Student: What is the target, and where does the binder sit?

Tutor: It is bacterial morphinone reductase, a flavin enzyme. The site is a mostly helical surface, with alanines and larger hydrophobic residues bordered by charged ones. Every structure and binding verdict here is computed, not measured.

Student: The target sequence is: MPQLLEPCSLKHLRLRNRAVVAPMTRVSAEPEGAANELMRDYYASFAKGGFGMIVSEGVYTDTAYSQGYFNQPGLATDAHRDSWKPIVQAVHEAGAAFIAQLMHGGAQTQGNIHHARHVAPSAVQPSGSQLKFYGGEGPYATPAEMSEEDIQEAIAGFALAARHAREAGFDGVELHGANGYLLHEFMSAEFNQRSDQWGGTFLERLRMPLAVIAAVRAAVGEEFVVGMRLSQSMVCDGRLKWEGGEEQARQRFRILADAGLDYLHITEPDARAPAFGEGPSLAAIARGSVAIPVIGNGAIVTGEQAEALLGRGEMDLVAVGKAALANNDWPQRIQQGIELSDFDGSMFVPMATITNELAWRNANDRPALRSS

The starting design, a 67-residue minibinder, is: SDFREFFREFLKDLNLAFDKFDDKDDDFDDDDLEEFIEFFRKVRKDFRKKYSEAFDDDDFDFDLFDG

A model of the two together, with the target as the first chain:
């Protein structure tokens, strides 16, 4: 049996295999952030397809500045929390663990129904253009620099959203420290140019994410799963690399993990590529630095690619995004030797909604599951 | 007590942890890393203990952040 398909543990969670659905924004929630029946069927499809664990799309954490995209789901309110309960139930009934990814959009915010202005560690305009398939148009706006009060409210928002995730029945939360969103921005020398205690040196830039980890852990207790996703690249700039090379990456992983995390989720454009031009991948550096499980993600498509990464000890679990969208039963196909379908990005045209995906599947006679 | 009051106390203690390493940016080595990790671990454990003593996990009320 492939190592990918062997049962494993993530803290107290007993996963039926090491296959993980990566978080993918689908901009399909109600305008006010409530999850819905369409989303329930979408997430349940991966669980029915045999994945061991599913990480939700990023959910926003407060009704202030955290929402990054119109129709992004939230976990900021009691109503948001309650709307997720049927989805969690459906995922659990189909045998998968379910993790809520908590996200604050930061400088890369494209849409927020709660406030017109958006905030970031510093007033630094992201490069490039907003994501059209999430409803954006044109360049990113320049965010406002967060006040001390804005920072404290953002931290409290993560803690509240984590509590809501626990109450909704999620098995854990994943803090979104990747892809250029708020927590990643605080750690970045480019996007965090603050002159107060929330900026400065490499260690001082970790102050905000460390405060979030501690607040979330306090709010949900010691047994609830708390992970964190990390990346070098950002949505706005896919070529960014961390300063300080492999040594500082190792320090980053150790500091963050020991702050109260149960797993790290490492995402790169290509999970197999050297992190810093030569030497080990970023996931391999993480796994060599910490004792907690490492999930790796980035351009992993086939069972053979996943097996090679697991077999070399570069990661403990494998997360797939596009491959999972193309094959909601990805783990079952690998187990049965069935040919995988290629991802077709036209399902995201004109937007990456679940509705557009379903229309694409109907027009192409490609149902999400082979025998659904 | 109010969660906001406990959280402000946590941030104060966190800042003290960072102050111990304020001068070490260019010379931060593995011994400094281990010392920071141990100090932060204490800060986090103290905060969780104070939180647990002040609030029941089932009675936590985040509505005070919106008031």
């Amino acid at each position: 049996m492939p190592q990918l398909l062997e049962p494993c543990s993530l803290k107290h969670l007993r996963l039926r295999n090491r296959a993980v659905v990566a978080p993918m924004t689908r901009v399909s929630a109600e305008p006010e952030g409530a999850a819905n029946e369409l989303m329930r069927d979408y997430y349940a499809s991966f669980a029915k397809g045999g994945f061991g664990m599913i990480v939700s799309e990023g959910v926003y954490t407060d009704t202030a500045y955290s929402q990054g995209y119109f129709n992004q789901p939230g976990l900021a309110t009691d109503a948001h929390r309650d709307s997720w309960k049927p989805i969690v139930q459906a995922v659990h009934e189909a045998g998968a663990a379910f993790i809520a990814q908590l996200m604050h959009g930061g400088a890369q915010t494209q849409g927020n129904i709660h406030h017109a202005r958006h905030v970031a560690p510093s007033a630094v305009q992201p490069s490039g253009s907003q994501l059209k398939f999430y409803g954006g148009e044109g360049p990113y706006a320049t965010p406002a620099e967060m006040s001390e009060e804005d920072i404290q409210e953002a931290i409290a928002g993560f803690a509240l959203a984590a509590r809501h995730a626990r109450e909704a029945g999620f098995d854990g939360v994943e803090l979104h420290g990747a892809n250029g969103y708020l927590l990643h921005e605080f750690m970045s020398a480019e996007f965090n140019q603050r002159s107060d205690q929330w900026g400065g040196t490499f260690l001082e830039r970790l102050r905000m994410p460390l405060a979030v980890i501690a607040a979330v852990r306090a709010a949900v207790g010691e047994e609830f799963v708390v992970g964190m996703r990390l990346s070098q690249s950002m949505v706005c700039d896919g070529r960014l690399k961390w300063e300080g090379g492999e040594e500082q990456a190792r320090q980053r992983f150790r500091i963050l993990a020991d702050a109260g995390l149960d797993y790290l989720h490492i995402t790169e454009p290509d999970a197999r590529a050297p992190a810093f031009g030569e030497g080990p991948s970023l996931a391999a550096i993480a796994r060599g630095s910490v004792a907690i499980p490492v999930i790796g993600n980035g351009a992993i498509v086939t069972g053979e690619q996943a097996e090679a990464l697991l077999g070399r000890g570069e990661m403990d679990l494998v997360a797939v995004g596009k491959a999972a969208l193309a094959n909601n039963d990805w783990p079952q196909r690998i187990q049965q030797g069935i040919e995988l379908s290629d991802f077709d990005g036209s399902m995201f045209v004109p937007m990456a909604t679940i509705t557009n995906e379903l229309a694409w599947r109907n027009a192409n006679d490609r149902p999400a599951l082979r025998s659904s | 007590s109010d969660f906001r009051e406990f959280f402000r106390e946590f941030l104060k203690d966190l800042n003290l942890a960072f102050d111990k390493f304020d001068d070490k940016d260019d010379d931060f080595d593995d011994d400094d890393l281990e010392e920071f990790i141990e100090f932060f671990r204490k800060v986090r454990k103290d905060f969780r203990k104070k939180y647990s003593e002040a609030f029941d996990d089932d009675d936590f009320d985040f509505d005070l952040f919106d008031g």

The first variant combines F7→H, F10→Q, F47→W and D57→L. Binder F7 touches target I155 and A215, F10 touches A211 and A214, and F47 touches A218, while D57's backbone hydrogen-bonds to R163. Is it a stronger binder?

Tutor: No, it is predicted to be weaker, and the model cannot place it reliably. Polar groups may suit the alanine-rich surface poorly, though no change is isolated.

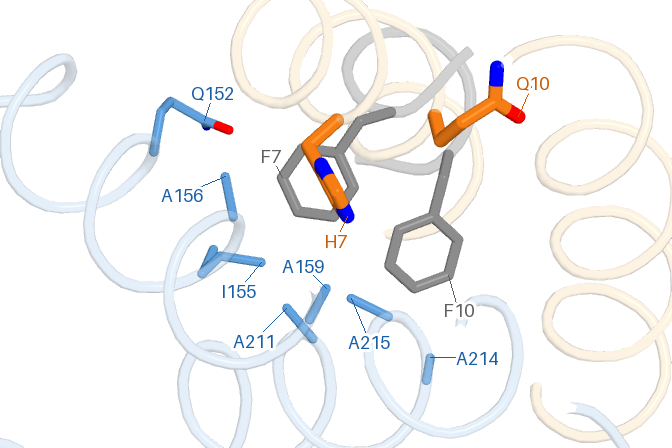
F7→H and F10→Q near target I155, A211, A214 and A215, with old side chains gray, new ones orange and target residues blue. Here and below, any dashes link polar atoms that lie close in one sampled model; the description keeps to bonds found in a majority of the models.

Student: Next come F18→L and F21→K. F18 lies against target L203, E204, R207 and L210, and F21 grazes L203. Does this variant hold on more tightly?

Tutor: Seemingly not; its predicted grip loosens, and its position becomes uncertain. Losing both rings probably leaves the area around target L203 poorly covered.

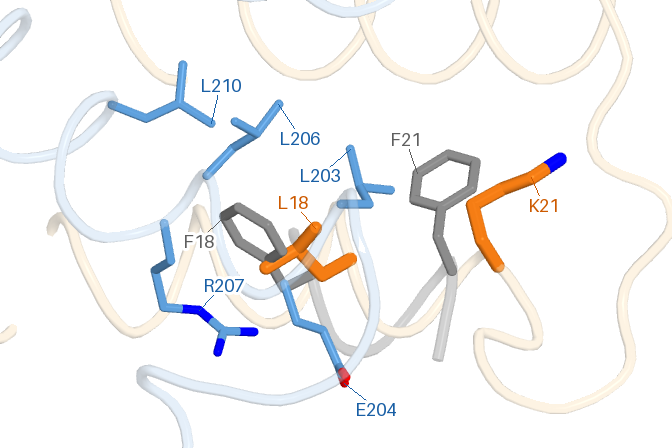
F18→L and F21→K near target L203, R207 and L210.

Student: Identify the impact of D57→R, where the backbone bonds to target R163.

Tutor: Predicted binding strength increases, making this the running best. R57 only brushes R163, but binder F55 takes over the backbone bond and meets target A218, while binder R44 reaches A214. The gain may come from neighbours resettling.

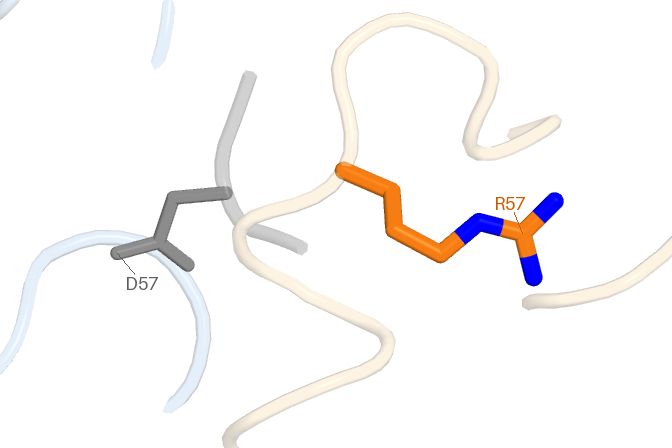
D57→R, with the old binder laid onto the new pose and no target residue close enough to draw.

Student: D61 has no lasting target contact. How does D61→M affect the thermodynamic favourability of binding?

Tutor: It is predicted to go down, with no dependable binding arrangement. The contacts don't explain why.

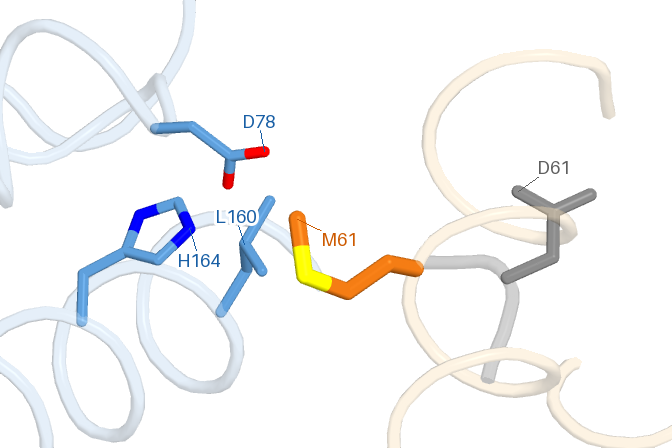
D61→M near target D78, L160 and H164.

Student: Consider L11→Y, L33→V, I37→L and F65→L. L11 touches target Q152 and W198, L33 touches Q251 and I255, I37 touches R254, I255 and D258, and F65 touches E153. Should I expect binding to stay intact, or change?

Tutor: Expect a change for the worse. Y11 trades W198 for I155, V33 keeps its partners, L37 loses R254, and L65 merely skims T63. Binder F7 and F36 also lose their isoleucine contacts, so looser packing may be responsible.

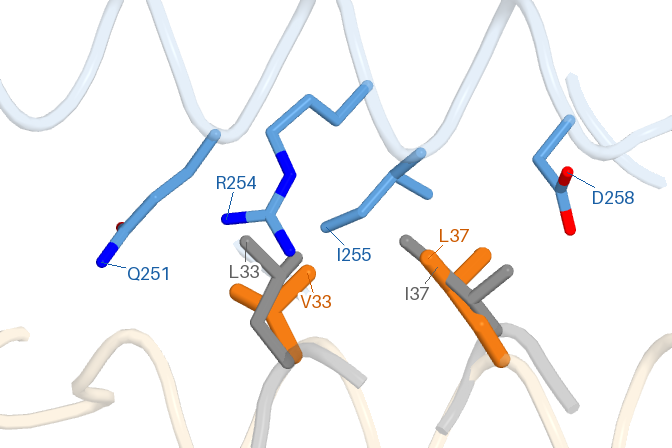
I37→L and L33→V near target Q251, R254, I255 and D258.

Student: What about F47→N with F65→L, replacing the rings on target A218 and E153? Is that a stronger binder?

Tutor: No, it is predicted to be far weaker, and no reliable placement emerges. Asparagine is plausibly a poor cover for alanine, but F65→L could contribute too.

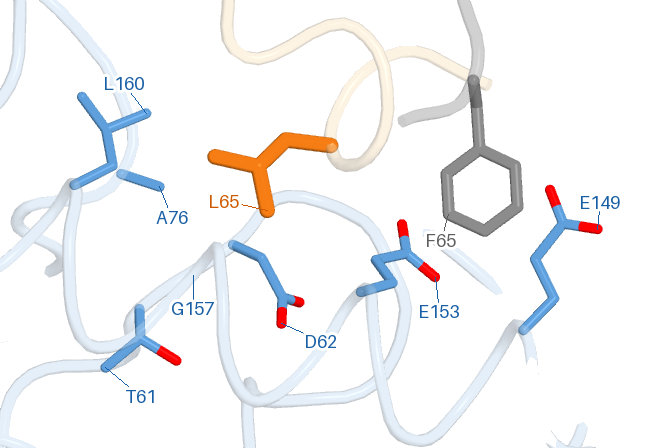
F65→L near target D62, E153 and L160, with the variant laid onto the earlier design's pose.

Student: Now L11→Y is paired with R48→S. L11 touches target Q152 and W198, while R48 rests on A218 and forms a salt bridge with E222. Does it hold on more tightly?

Tutor: Seemingly yes, in the model, and both changes enter the running best. Y11 keeps both partners and adds I155; S48 retains only A218. The ring's broader coverage may outweigh the lost bridge, though tyrosine also appeared in a weaker variant.

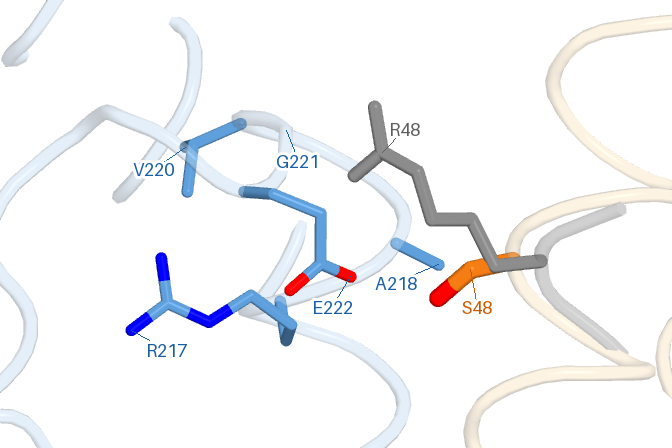
R48→S near target R217, A218 and E222.

Student: Identify the impact of F10→I, D25→G, K45→E and F55→V. F10 sits on target A211 and A214, D25 sits on T201, and the others now lack steady contacts.

Tutor: Computed binding strength increases, so all four carry forward. I10 covers A214 and A215, G25 hardly meets T201, and E45 and V55 make no steady contact. Binder R4, F7 and R8 gain target E153, A159 and Q152 respectively, although binder R41 loses its bridge to D258. The first helix may sit better, but no single change earns the credit.

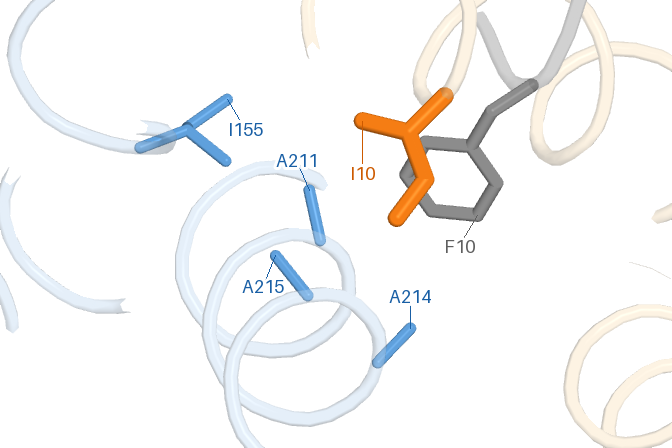
F10→I near target A211, A214 and A215.

Student: N15 hydrogen-bonds to target R207, and F18 touches L203, R207 and L210. How do N15→Q and F18→W affect the favourability of binding?

Tutor: It goes down in the prediction. W18 keeps those partners, but Q15 loses the hydrogen bond, and binder I10 slips off target A215. The longer amide or the bulkier ring may disturb a close fit.

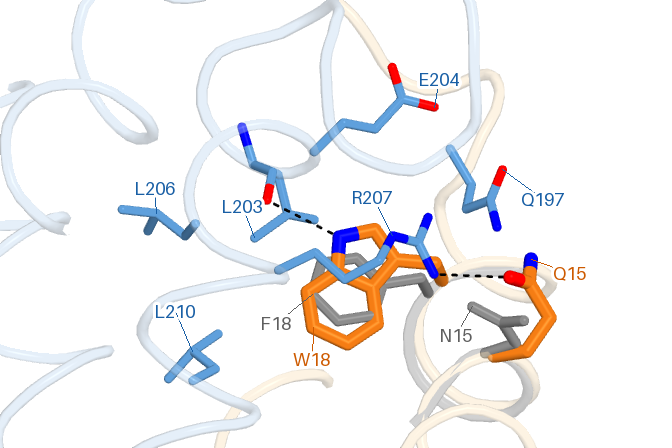
F18→W and N15→Q near target L203, R207 and L210.

Student: I10 touches target A214 and A215, and F65 touches target A64 and E153. Should I expect I10→F with F65→H to leave binding intact?

Tutor: Yes, expect it to stay about the same; the running best stands. F10 covers A211 and A214, while H65 has no steady partner. That suggests binder F65's contacts are dispensable here.

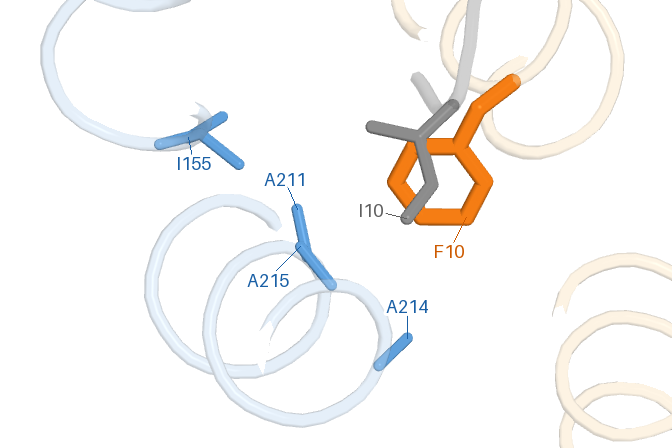
I10→F near target A211, A214 and A215.

Student: F7 spans target A156, A159 and A215. Is the F7→M variant a stronger binder?

Tutor: No, it is modelled as weaker. M7 trades A159 for I155, and binder R4 and F65 lose packing against target E153. A broad, rigid ring probably covers these small alanines better than a flexible chain.

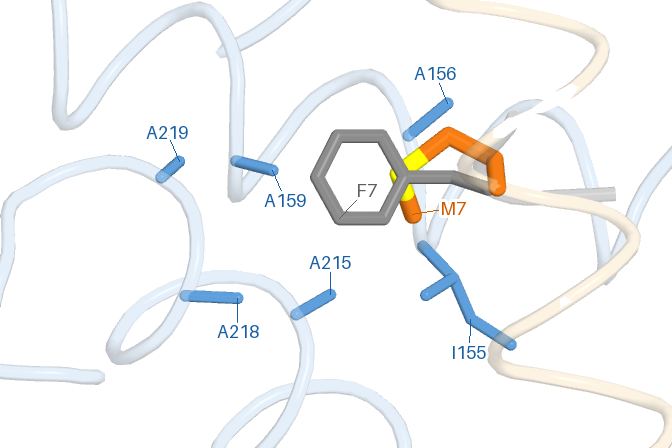
F7→M near target I155, A156, A159 and A215.

Student: F28 touches target L203, and L33 touches Q251 and I255. With F28→L and L33→I, does the binder hold on more tightly?

Tutor: Seemingly not; its predicted grip stays similar, and neither change is kept. Both residues retain their partners, as might be expected when one hydrophobic side chain replaces another.

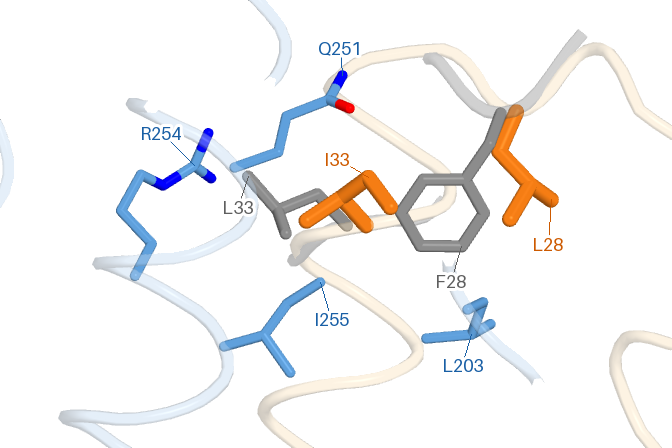
L33→I and F28→L near target L203, Q251 and I255.

Student: Identify the impact of F18→Y and L33→K. F18 meets target L203, R207 and L210, and L33 meets Q251 and I255.

Tutor: Predicted binding strength decreases sharply, and the model finds no convincing placement. A hydroxyl near L203 or a charge against I255 could be costly to bury; either or both may be responsible.

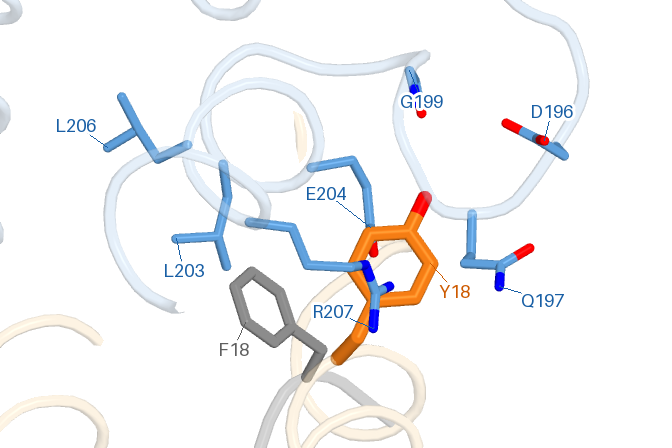
F18→Y near target L203, E204 and R207, with the variant laid onto the earlier design's pose.

Student: F28 rests on target L203, and S52 has no steady contact. How do F28→L and S52→A affect the favourability of binding?

Tutor: It is predicted to go up, and both join the running best. L28 keeps L203 and adds a backbone hydrogen bond to Q251. Binder F21 reaches target L203, G25 bonds to its backbone, and D26 meets T201. The loop seems to settle closer, while A52, still without contacts, may steady its helix. F28→L brought no gain alongside L33→I, so it cannot claim sole credit.

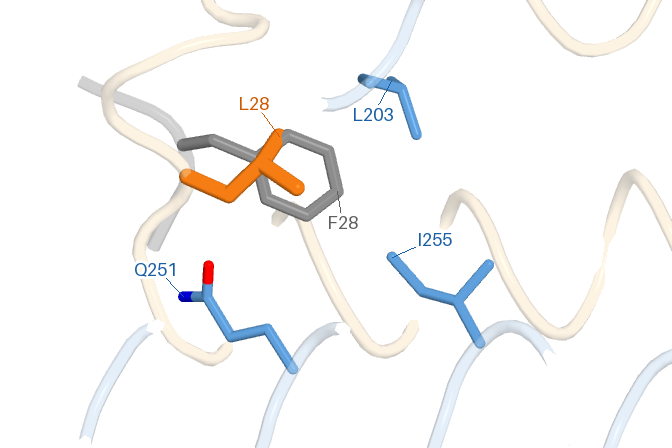
F28→L near target L203, Q251 and I255.

Student: N15 hydrogen-bonds to target R207, and Y51 covers A218 and A219. Should I expect N15→D with Y51→I to leave binding intact?

Tutor: Expect a change for the worse. D15 forms a salt bridge with R207, but I51 covers only A218, and binder L64 leaves target A156. The bridge may not repay the lost coverage or the cost of stripping water from the charges.

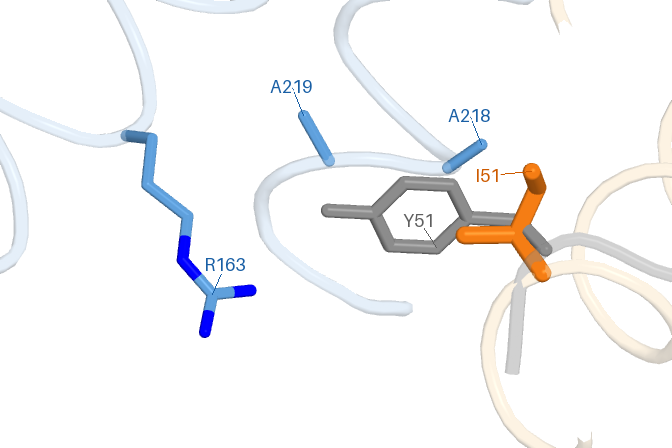
Y51→I near target R163, A218 and A219.

Student: R4 forms salt bridges with target E149 and E153, while D61 has no steady partner. Do R4→K and D61→M make a stronger binder?

Tutor: No, the prediction is weaker. Neither new residue keeps a steady contact. Arginine's forked tip may span the glutamates better than lysine, but D61→M was unfavourable alone, so the cause is unclear.

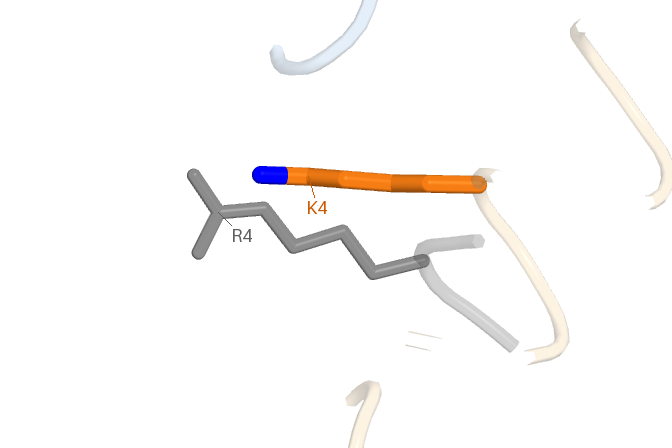
R4→K, with the old binder laid onto the new pose and no target residue close enough to draw.

Student: I10 now touches target A211, A214 and A215. With I10→F alone, does the binder hold on more tightly?

Tutor: Seemingly not; its modelled grip stays similar, and I10 remains. F10 loses A215, while binder Y11 gains target I155 and L14 shifts from A211 to R207. Either hydrophobic residue appears to serve, which suggests the earlier gain involving F10→I owed more to its companions.

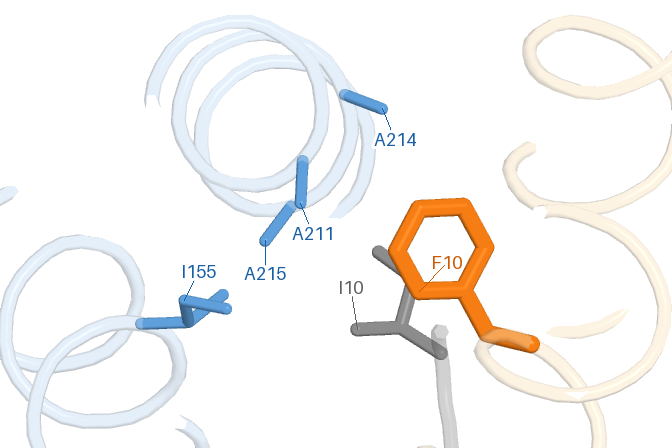
I10→F near target A211, A214 and A215.

Student: Which design is best overall?

Tutor: The one carrying F10→I, L11→Y, D25→G, F28→L, K45→E, R48→S, S52→A, F55→V and D57→R. It is predicted to bind far better than the start, with a confidently modelled interface.

Its sequence is: SDFREFFREIYKDLNLAFDKFDDKGDDLDDDDLEEFIEFFRKVREDFSKKYAEAVDRDDFDFDLFDG

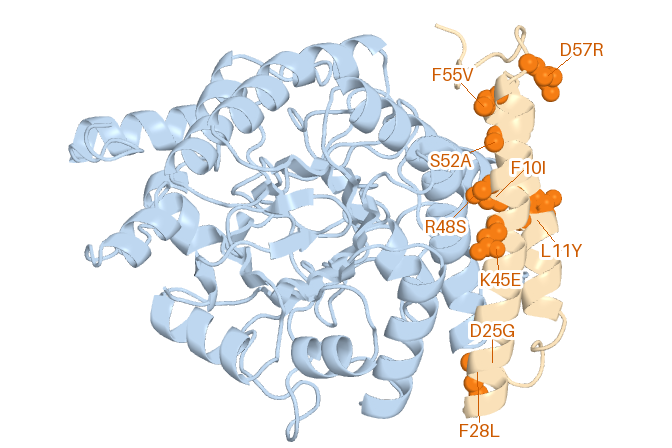
The final complex, with the target pale blue, the binder pale orange and side chains that differ from the start as orange spheres.

Student: So what does this target want from a binder?

Tutor: The predictions favor broad hydrophobic coverage. On the binder's first helix, that means F7 over target A156, A159 and A215, isoleucine or phenylalanine at 10 over A211 and A214, Y11 against Q152 and W198, and F18 beside L203. On the second, binder L33, F36 and I37 gather around target I255, F40 covers L210, and F47 and Y51 cover A218.

Polar contacts border that surface: binder R4 with target E149 and E153, N15 with R207, E34 with R254, and R44 with E222. The binder's loop at 25 to 28 adds backbone bonds.

The predictions argue against methionine at binder positions 7 or 61. Less certainly, since those changes came in groups, they discourage replacing F18 or putting polar residues at 7, 10, 33 or 47. A new salt bridge is no guarantee of a predicted gain, and a residue without steady contacts can still matter.